# Substitutions in a minibinder against NlpE

The target is the copper resistance protein NlpE from Chitinophaga lutea.

Target sequence: MTCLLASLQAHAQEGGTPYLYKGTVDGKLPVTMFLHAVPSECSGEMIYQGIYRYDKTAEPDNWLLLNIDHNGKNQFVMVETGFSGVLVLRKVGDTLTGIWLHPDGQKQMKVELKKKPVTEGQAEKYMNELDAANERDHDC

Starting binder sequence: MEEDFESMSKEELKAYLAQKKDRLAELMGDSFDPDDEDDQDLAVLLFRFLIRHQKYSGGGEQVDKFLEFILSQ

Co-folded model of the target and the binder:
Amino acid sequence: MTCLLASLQAHAQEGGTPYLYKGTVDGKLPVTMFLHAVPSECSGEMIYQGIYRYDKTAEPDNWLLLNIDHNGKNQFVMVETGFSGVLVLRKVGDTLTGIWLHPDGQKQMKVELKKKPVTEGQAEKYMNELDAANERDHDC
Amino acid sequence: MEEDFESMSKEELKAYLAQKKDRLAELMGDSFDPDDEDDQDLAVLLFRFLIRHQKYSGGGEQVDKFLEFILSQ
Repeated sequence: MTCLLASLQAHAQEGGTPYLYKGTVDGKLPVTMFLHAVPSECSGEMIYQGIYRYDKTAEPDNWLLLNIDHNGKNQFVMVETGFSGVLVLRKVGDTLTGIWLHPDGQKQMKVELKKKPVTEGQAEKYMNELDAANERDHDC
Repeated sequence: MEEDFESMSKEELKAYLAQKKDRLAELMGDSFDPDDEDDQDLAVLLFRFLIRHQKYSGGGEQVDKFLEFILSQ
């Protein structure tokens, strides 16, 4: 079962592909989502890490860490750390659309996101926020 | 959640979730068509991820209750 994956592992160790999305929840709550995708060392399937925030809050540490799975196609499920919400999204071209589910199962809100250009400097900034969110959620 | 759900094939899980289609439609809202194959795939993805989250991330009462809502039909 050796294969191309060993070569890809070495090449993808540092990198990964950043994606920046902006849009709304509930048609009116602006959000920013940053995703970072790296191929798995074992299978080559993509592993996503992500954060998102509601843009109109004044809190400086309002980034939420997302635990993300996908089916290798255009469908994603993203759980907010602490199970404070679940995003169920479909990627179509430059959009991610779907719903946000309240953890009580009684409420859903529409999610509409559009992919935005991201510079190397922006990606580094968002990666720092992702790393910080991971440390907060897993550190104590 | 035991090996019952994690050992199921995608097709077995689709058949199981078809019996829960009213609950899934209630949960997912108007944009979810339980007869659409892509929406069925999405339901499988969601359910498998929640089962894994419950088992490996320490679960929590909210995840347990969320899954029980789906399963109780």

All structures and outcomes here are computed, not measured, so real binding may differ.

## Asp38 to Gln and Leu45 to Asp

The first candidate changes Asp38 to Gln and Leu45 to Asp in the binder's second helix, and predicted binding is far weaker. In the starting design, Asp38 shares a backbone hydrogen bond with the target's Gln75, while Leu45 lies against its Asp69, His70, Asn71, Gln75, Phe76 and Val77. The candidate cannot be placed reliably on the target. Burying a carboxylate near Asp69 is a plausible cause, though the two effects cannot be separated. The starting design remains the running best.

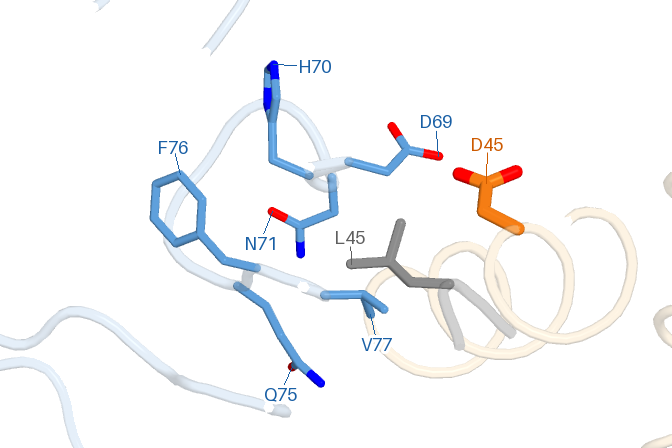
Leu45 to Asp, with the old side chain in gray, the new one in orange, and target residues including Asp69, Phe76 and Val77 in blue. Here and below, any dashes link polar atoms that lie close in one sampled model; a bond that most other predictions lack is treated as absent in the text.

## Phe49 to Tyr

With Phe49 to Tyr in the second helix, the binder is predicted to bind worse. Phe49 covers the target's Asn67, Ile68, Asp69, Val77 and Val79, whereas Tyr loses Ile68 and Asp69. The added hydroxyl may make the ring too long to settle here. A new contact between the binder's His53 and the target's Phe83 does not compensate, and Phe stays.

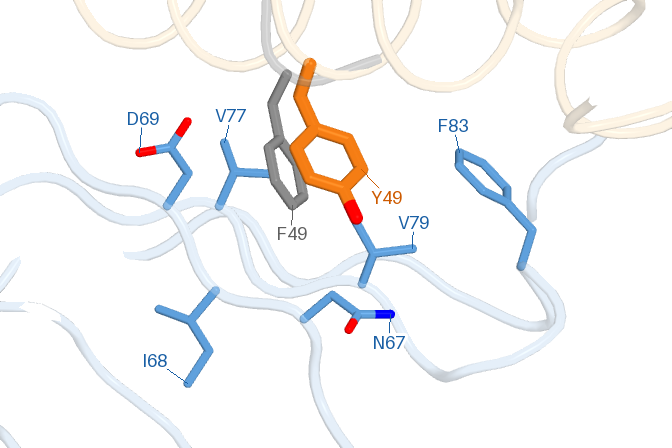
Phe49 to Tyr beside the target's Asn67, Ile68, Asp69, Val77 and Val79.

## Asp38 to Arg

Asp38 to Arg has a negative predicted effect. The backbone hydrogen bond with the target's Gln75 disappears, and Arg only grazes that residue. A positive charge may be unwelcome on a part of the target that carries Lys73 and Arg90. The substitution is dropped.

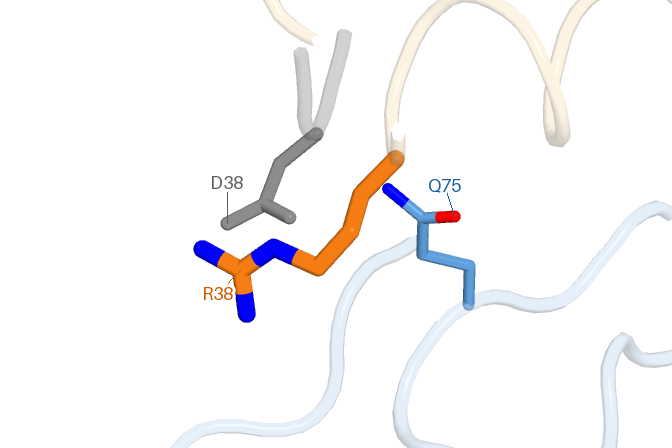
Asp38 to Arg next to the target's Gln75.

## Leu27 to Trp

In the first helix, Leu27 to Trp weakens predicted binding. Like Leu, Trp rests on the target's Leu101 and Gly105, and it adds a backbone hydrogen bond with Gln108. However, the binder's Met28 loses the target's Ile99, and Leu45 loses Asn71. The bulky ring probably nudges the binder out of position, so the running best keeps Leu.

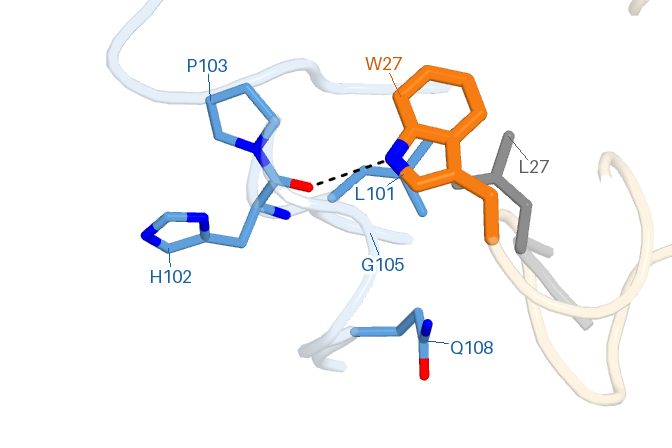
Leu27 to Trp near the target's Leu101, Gly105 and Gln108.

## Leu27 to Pro and Val63 to Ala

Combining Leu27 to Pro with Val63 to Ala gives a candidate predicted to bind far worse, with no dependable placement on the target. Proline tends to disrupt helices, and Ala offers less surface than Val63, which sits in the third helix against the target's Phe83. Either could be responsible, and neither is kept.

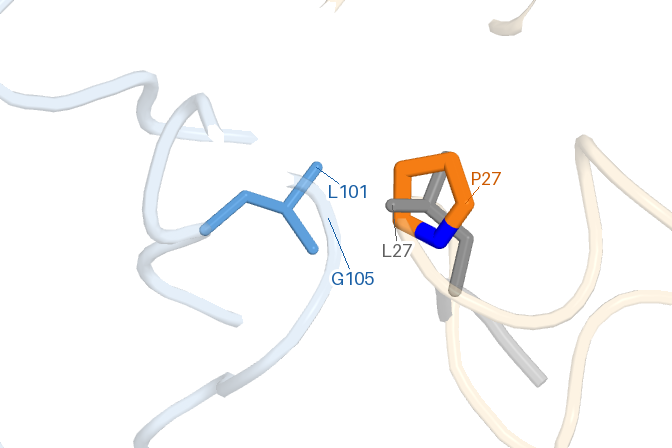
Leu27 to Pro with the target's Leu101 and Gly105.

## Met28 to Thr

Predicted binding is weaker after Met28 to Thr in the first helix. Met spans the target's Val88 and Ile99, but Thr touches only Ile99. A short, polar side chain seems a poorer cover for this hydrophobic strand surface, and Met is retained.

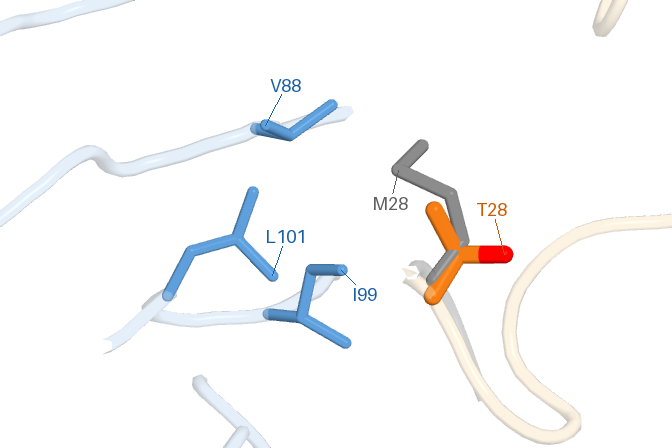
Met28 to Thr by the target's Val88, Ile99 and Leu101.

## Gln62 to Lys

For Gln62 to Lys, in the third helix, the predicted effect is positive. Both side chains lie against the target's Phe83, so the contacts do not explain the gain, although the long hydrocarbon stem of Lys may suit an aromatic neighbor. This candidate becomes the running best.

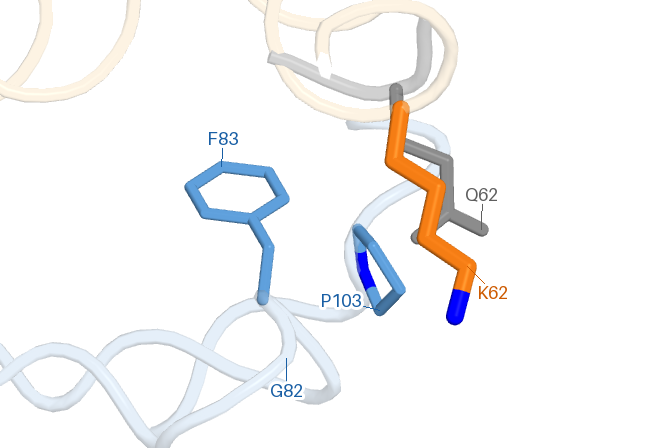
Gln62 to Lys alongside the target's Gly82, Phe83 and Pro103.

## Leu50 to Phe

Leu50 to Phe, in the second helix, is predicted to bind worse than the running best. Phe keeps Leu's contact with the target's Phe83 and also reaches Val86, but the binder's Phe66 comes away from the target's Gly105. The larger ring may gain its contact by displacing a neighbor. Leu stays.

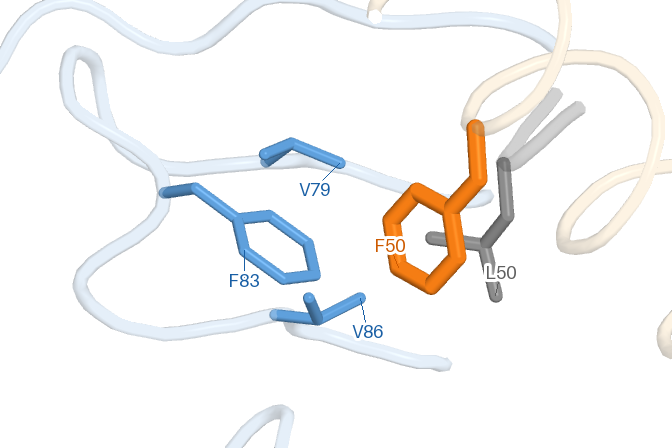
Leu50 to Phe among the target's Val79, Phe83 and Val86.

## Leu46 to Glu

Changing Leu46 to Glu makes predicted binding far weaker. Leu46 sits in the second helix against the target's Val77, and with Glu the model finds no convincing arrangement of the complex. The likely reason is the cost of stripping water from a charge to bury it on a nonpolar surface. The candidate is set aside.

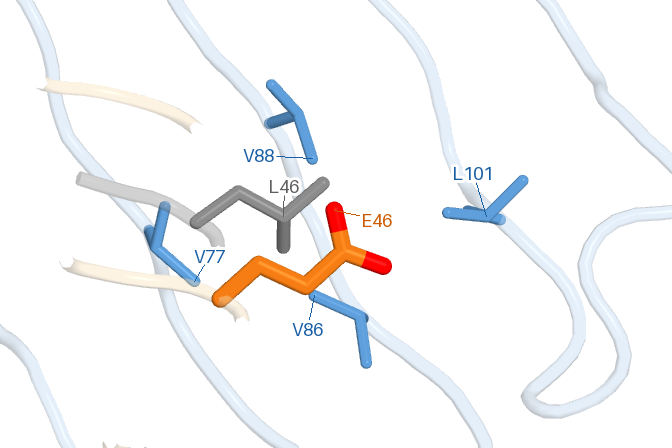
Leu46 to Glu facing the target's Val77, Val86, Val88 and Leu101.

## Leu42 to Ile and Lys62 to Glu

Together, Leu42 to Ile and Lys62 to Glu have a negative predicted effect. In the second helix, Ile still touches the target's Gln75 and Val88, but Leu's backbone hydrogen bond with Gln75 is gone. Glu62 meets the target's Phe83 as Lys does. The lost bond, the charge reversal or both could matter, and the running best is unchanged.

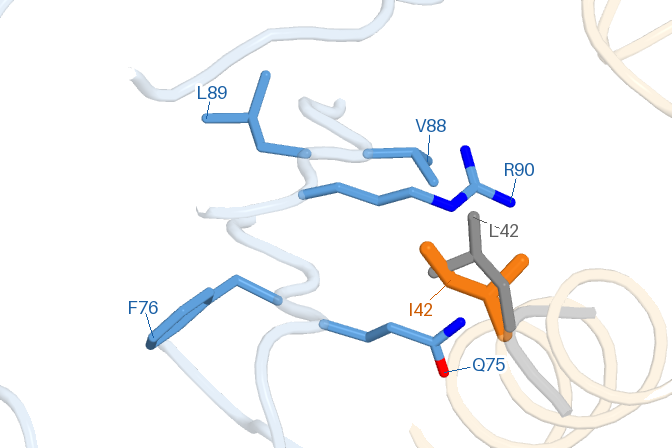
Leu42 to Ile near the target's Gln75, Val88 and Arg90.

## Leu27 to His

The candidate with Leu27 to His is predicted to bind worse. His trades packing on the target's Leu101 and Gly105 for a hydrogen bond to the Gly105 backbone. The binder's third helix gains contacts, but its Asp41 loses a salt bridge to the target's Lys73, and Leu45 leaves Asn71 and Phe76. A polar ring appears to fit poorly here, and it is not kept.

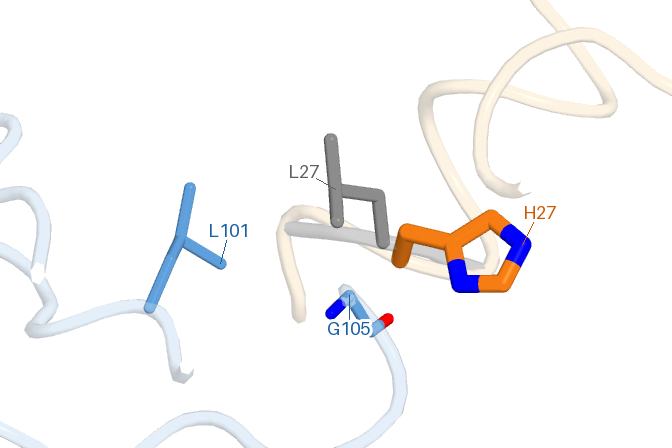
Leu27 to His beside the target's Leu101 and Gly105.

## Leu27 to Val

With Leu27 to Val, predicted binding is stronger. Val gives up the target's Leu101 but stays against Gly105, and both it and the binder's Glu26 form backbone hydrogen bonds with the target's Gln108. Trp also reaches Gln108, so the advantage may lie in a compact side chain doing so without disturbing other contacts. This is the new running best.

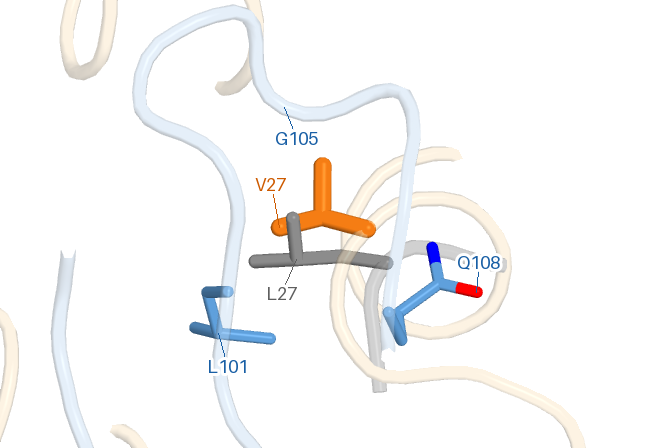
Leu27 to Val with the target's Leu101, Gly105 and Gln108.

## Glu26 to Gln and Phe66 to Leu

Pairing Glu26 to Gln with Phe66 to Leu has a positive predicted effect. Gln26 preserves the backbone hydrogen bond with the target's Gln108. In the third helix, Leu66 keeps the target's Phe83 but loses Pro103 and Gly105.

The surroundings adjust: the binder's Val27 moves from Gly105 to Leu101, His53 meets Phe83, and Lys62 reaches Pro103. This repacking may explain the gain, but neither substitution can be credited alone. Both are carried forward.

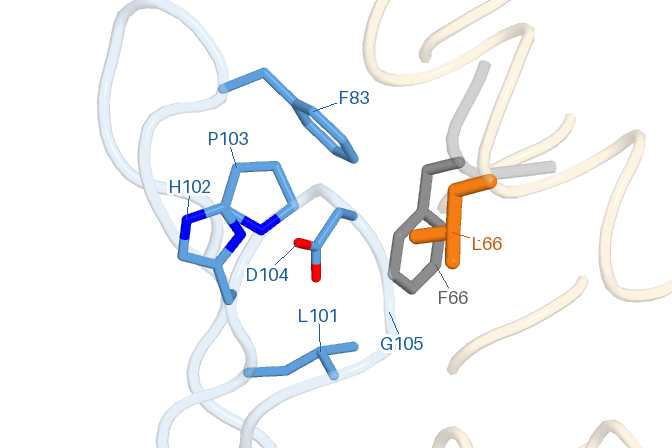
Phe66 to Leu by the target's Phe83, Pro103 and Gly105.

## Phe49 to Thr

Phe49 to Thr is predicted to bind better. Thr gives up the target's Asn67, Ile68 and Val79, keeps Asp69 and Val77, and adds a hydrogen bond to Asp69. Its hydroxyl and methyl groups seem well matched to an acid lying beside a valine. Since Tyr loses touch with Asp69, the placement of the hydroxyl probably matters. Thr joins the running best.

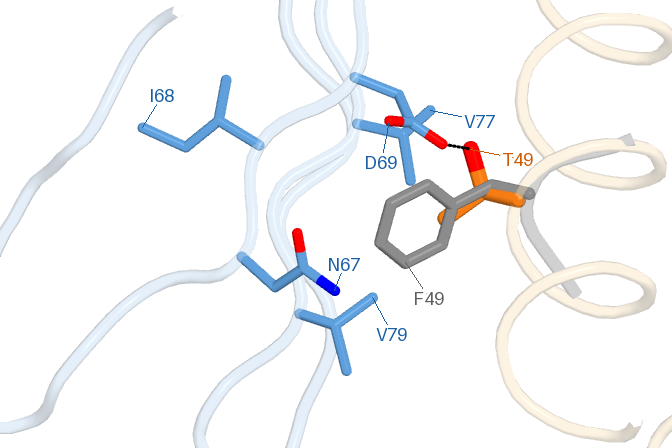
Phe49 to Thr near the target's Asp69, Val77 and Val79.

## Leu42 to Glu

Leu42 to Glu leaves predicted binding about the same. Glu keeps the backbone hydrogen bond with the target's Gln75 and the contact with Val88, while exchanging packing on Gln75 for packing and a salt bridge with Arg90. The charge pair may only just repay the loss of hydrophobic surface. The running best keeps Leu.

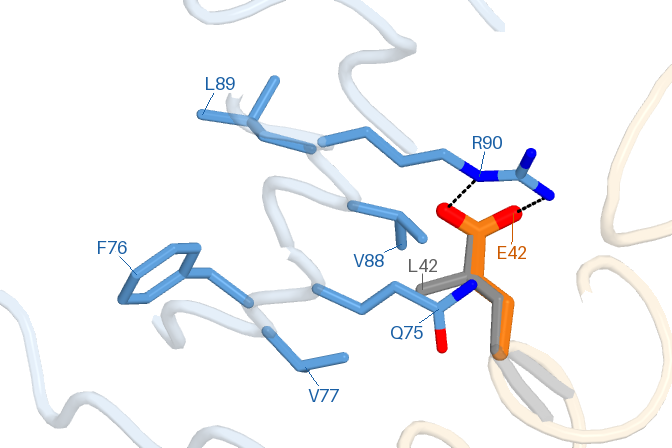
Leu42 to Glu beside the target's Gln75, Val88 and Arg90.

## Asp38 to Glu

For Asp38 to Glu, the predicted effect is neutral. Both the negative charge and the backbone hydrogen bond with the target's Gln75 survive, which suggests that the extra length matters little. Asp stays.

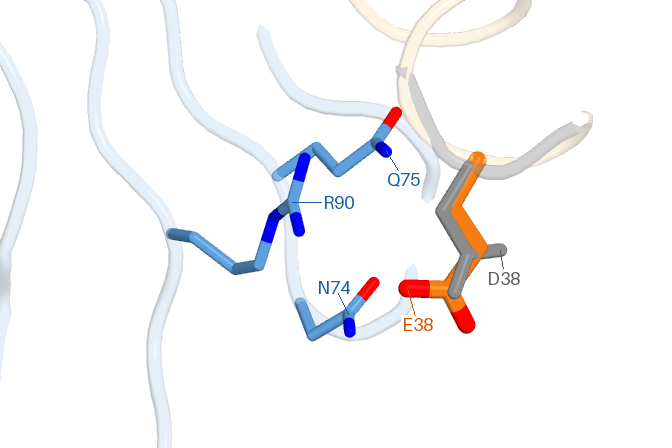
Asp38 to Glu near the target's Asn74, Gln75 and Arg90.

## The resulting design

The best design overall carries Glu26 to Gln, Leu27 to Val, Phe49 to Thr, Gln62 to Lys and Phe66 to Leu. It is predicted to bind far better than the starting design, and its interface is modelled with confidence.

Final binder sequence: MEEDFESMSKEELKAYLAQKKDRLAQVMGDSFDPDDEDDQDLAVLLFRTLIRHQKYSGGGEKVDKLLEFILSQ

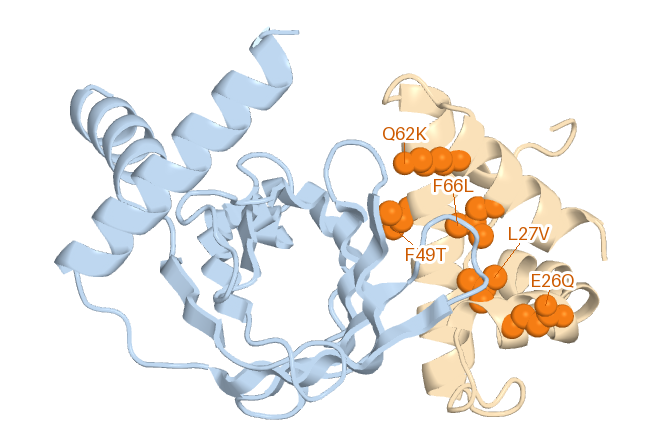
The final complex, with the target in pale blue, the binder in pale orange and the side chains that differ from the start as orange spheres.

## What this target wants from a binder

The predictions favor a helix laid across the target's strands, with hydrophobic Leu45 and Leu46 against the target's Val77. Acids here are best avoided, with the clearest evidence at position 46. Further along, Thr49 is preferred to an aromatic ring and hydrogen bonds to the target's Asp69, which also forms a salt bridge with the binder's Arg52.

Near the target's Gln75, the predictions favor keeping the backbone hydrogen bonds at binder positions 38 and 42. Position 38 accepts Asp or Glu but disfavors Arg. Position 42 accepts Leu or Glu, probably because the target's Arg90 gives the charge a partner.

The target's Phe83 is surrounded by the binder's Leu50, His53, Lys62, Val63 and Leu66. Here the predictions prefer Leu to Phe at position 50 and Lys to Gln at 62, while Leu66 is supported only in combination with Gln26.

By the target's Leu101 and Gln108, position 27 does best with compact, nonpolar Val, and the larger rings of Trp and His are disfavored. At position 28, Met is preferred to Thr, although it makes no direct contact in the final model. Across the interface, the predictions favor side chains that fit without displacing their neighbors over ones that simply cover more surface.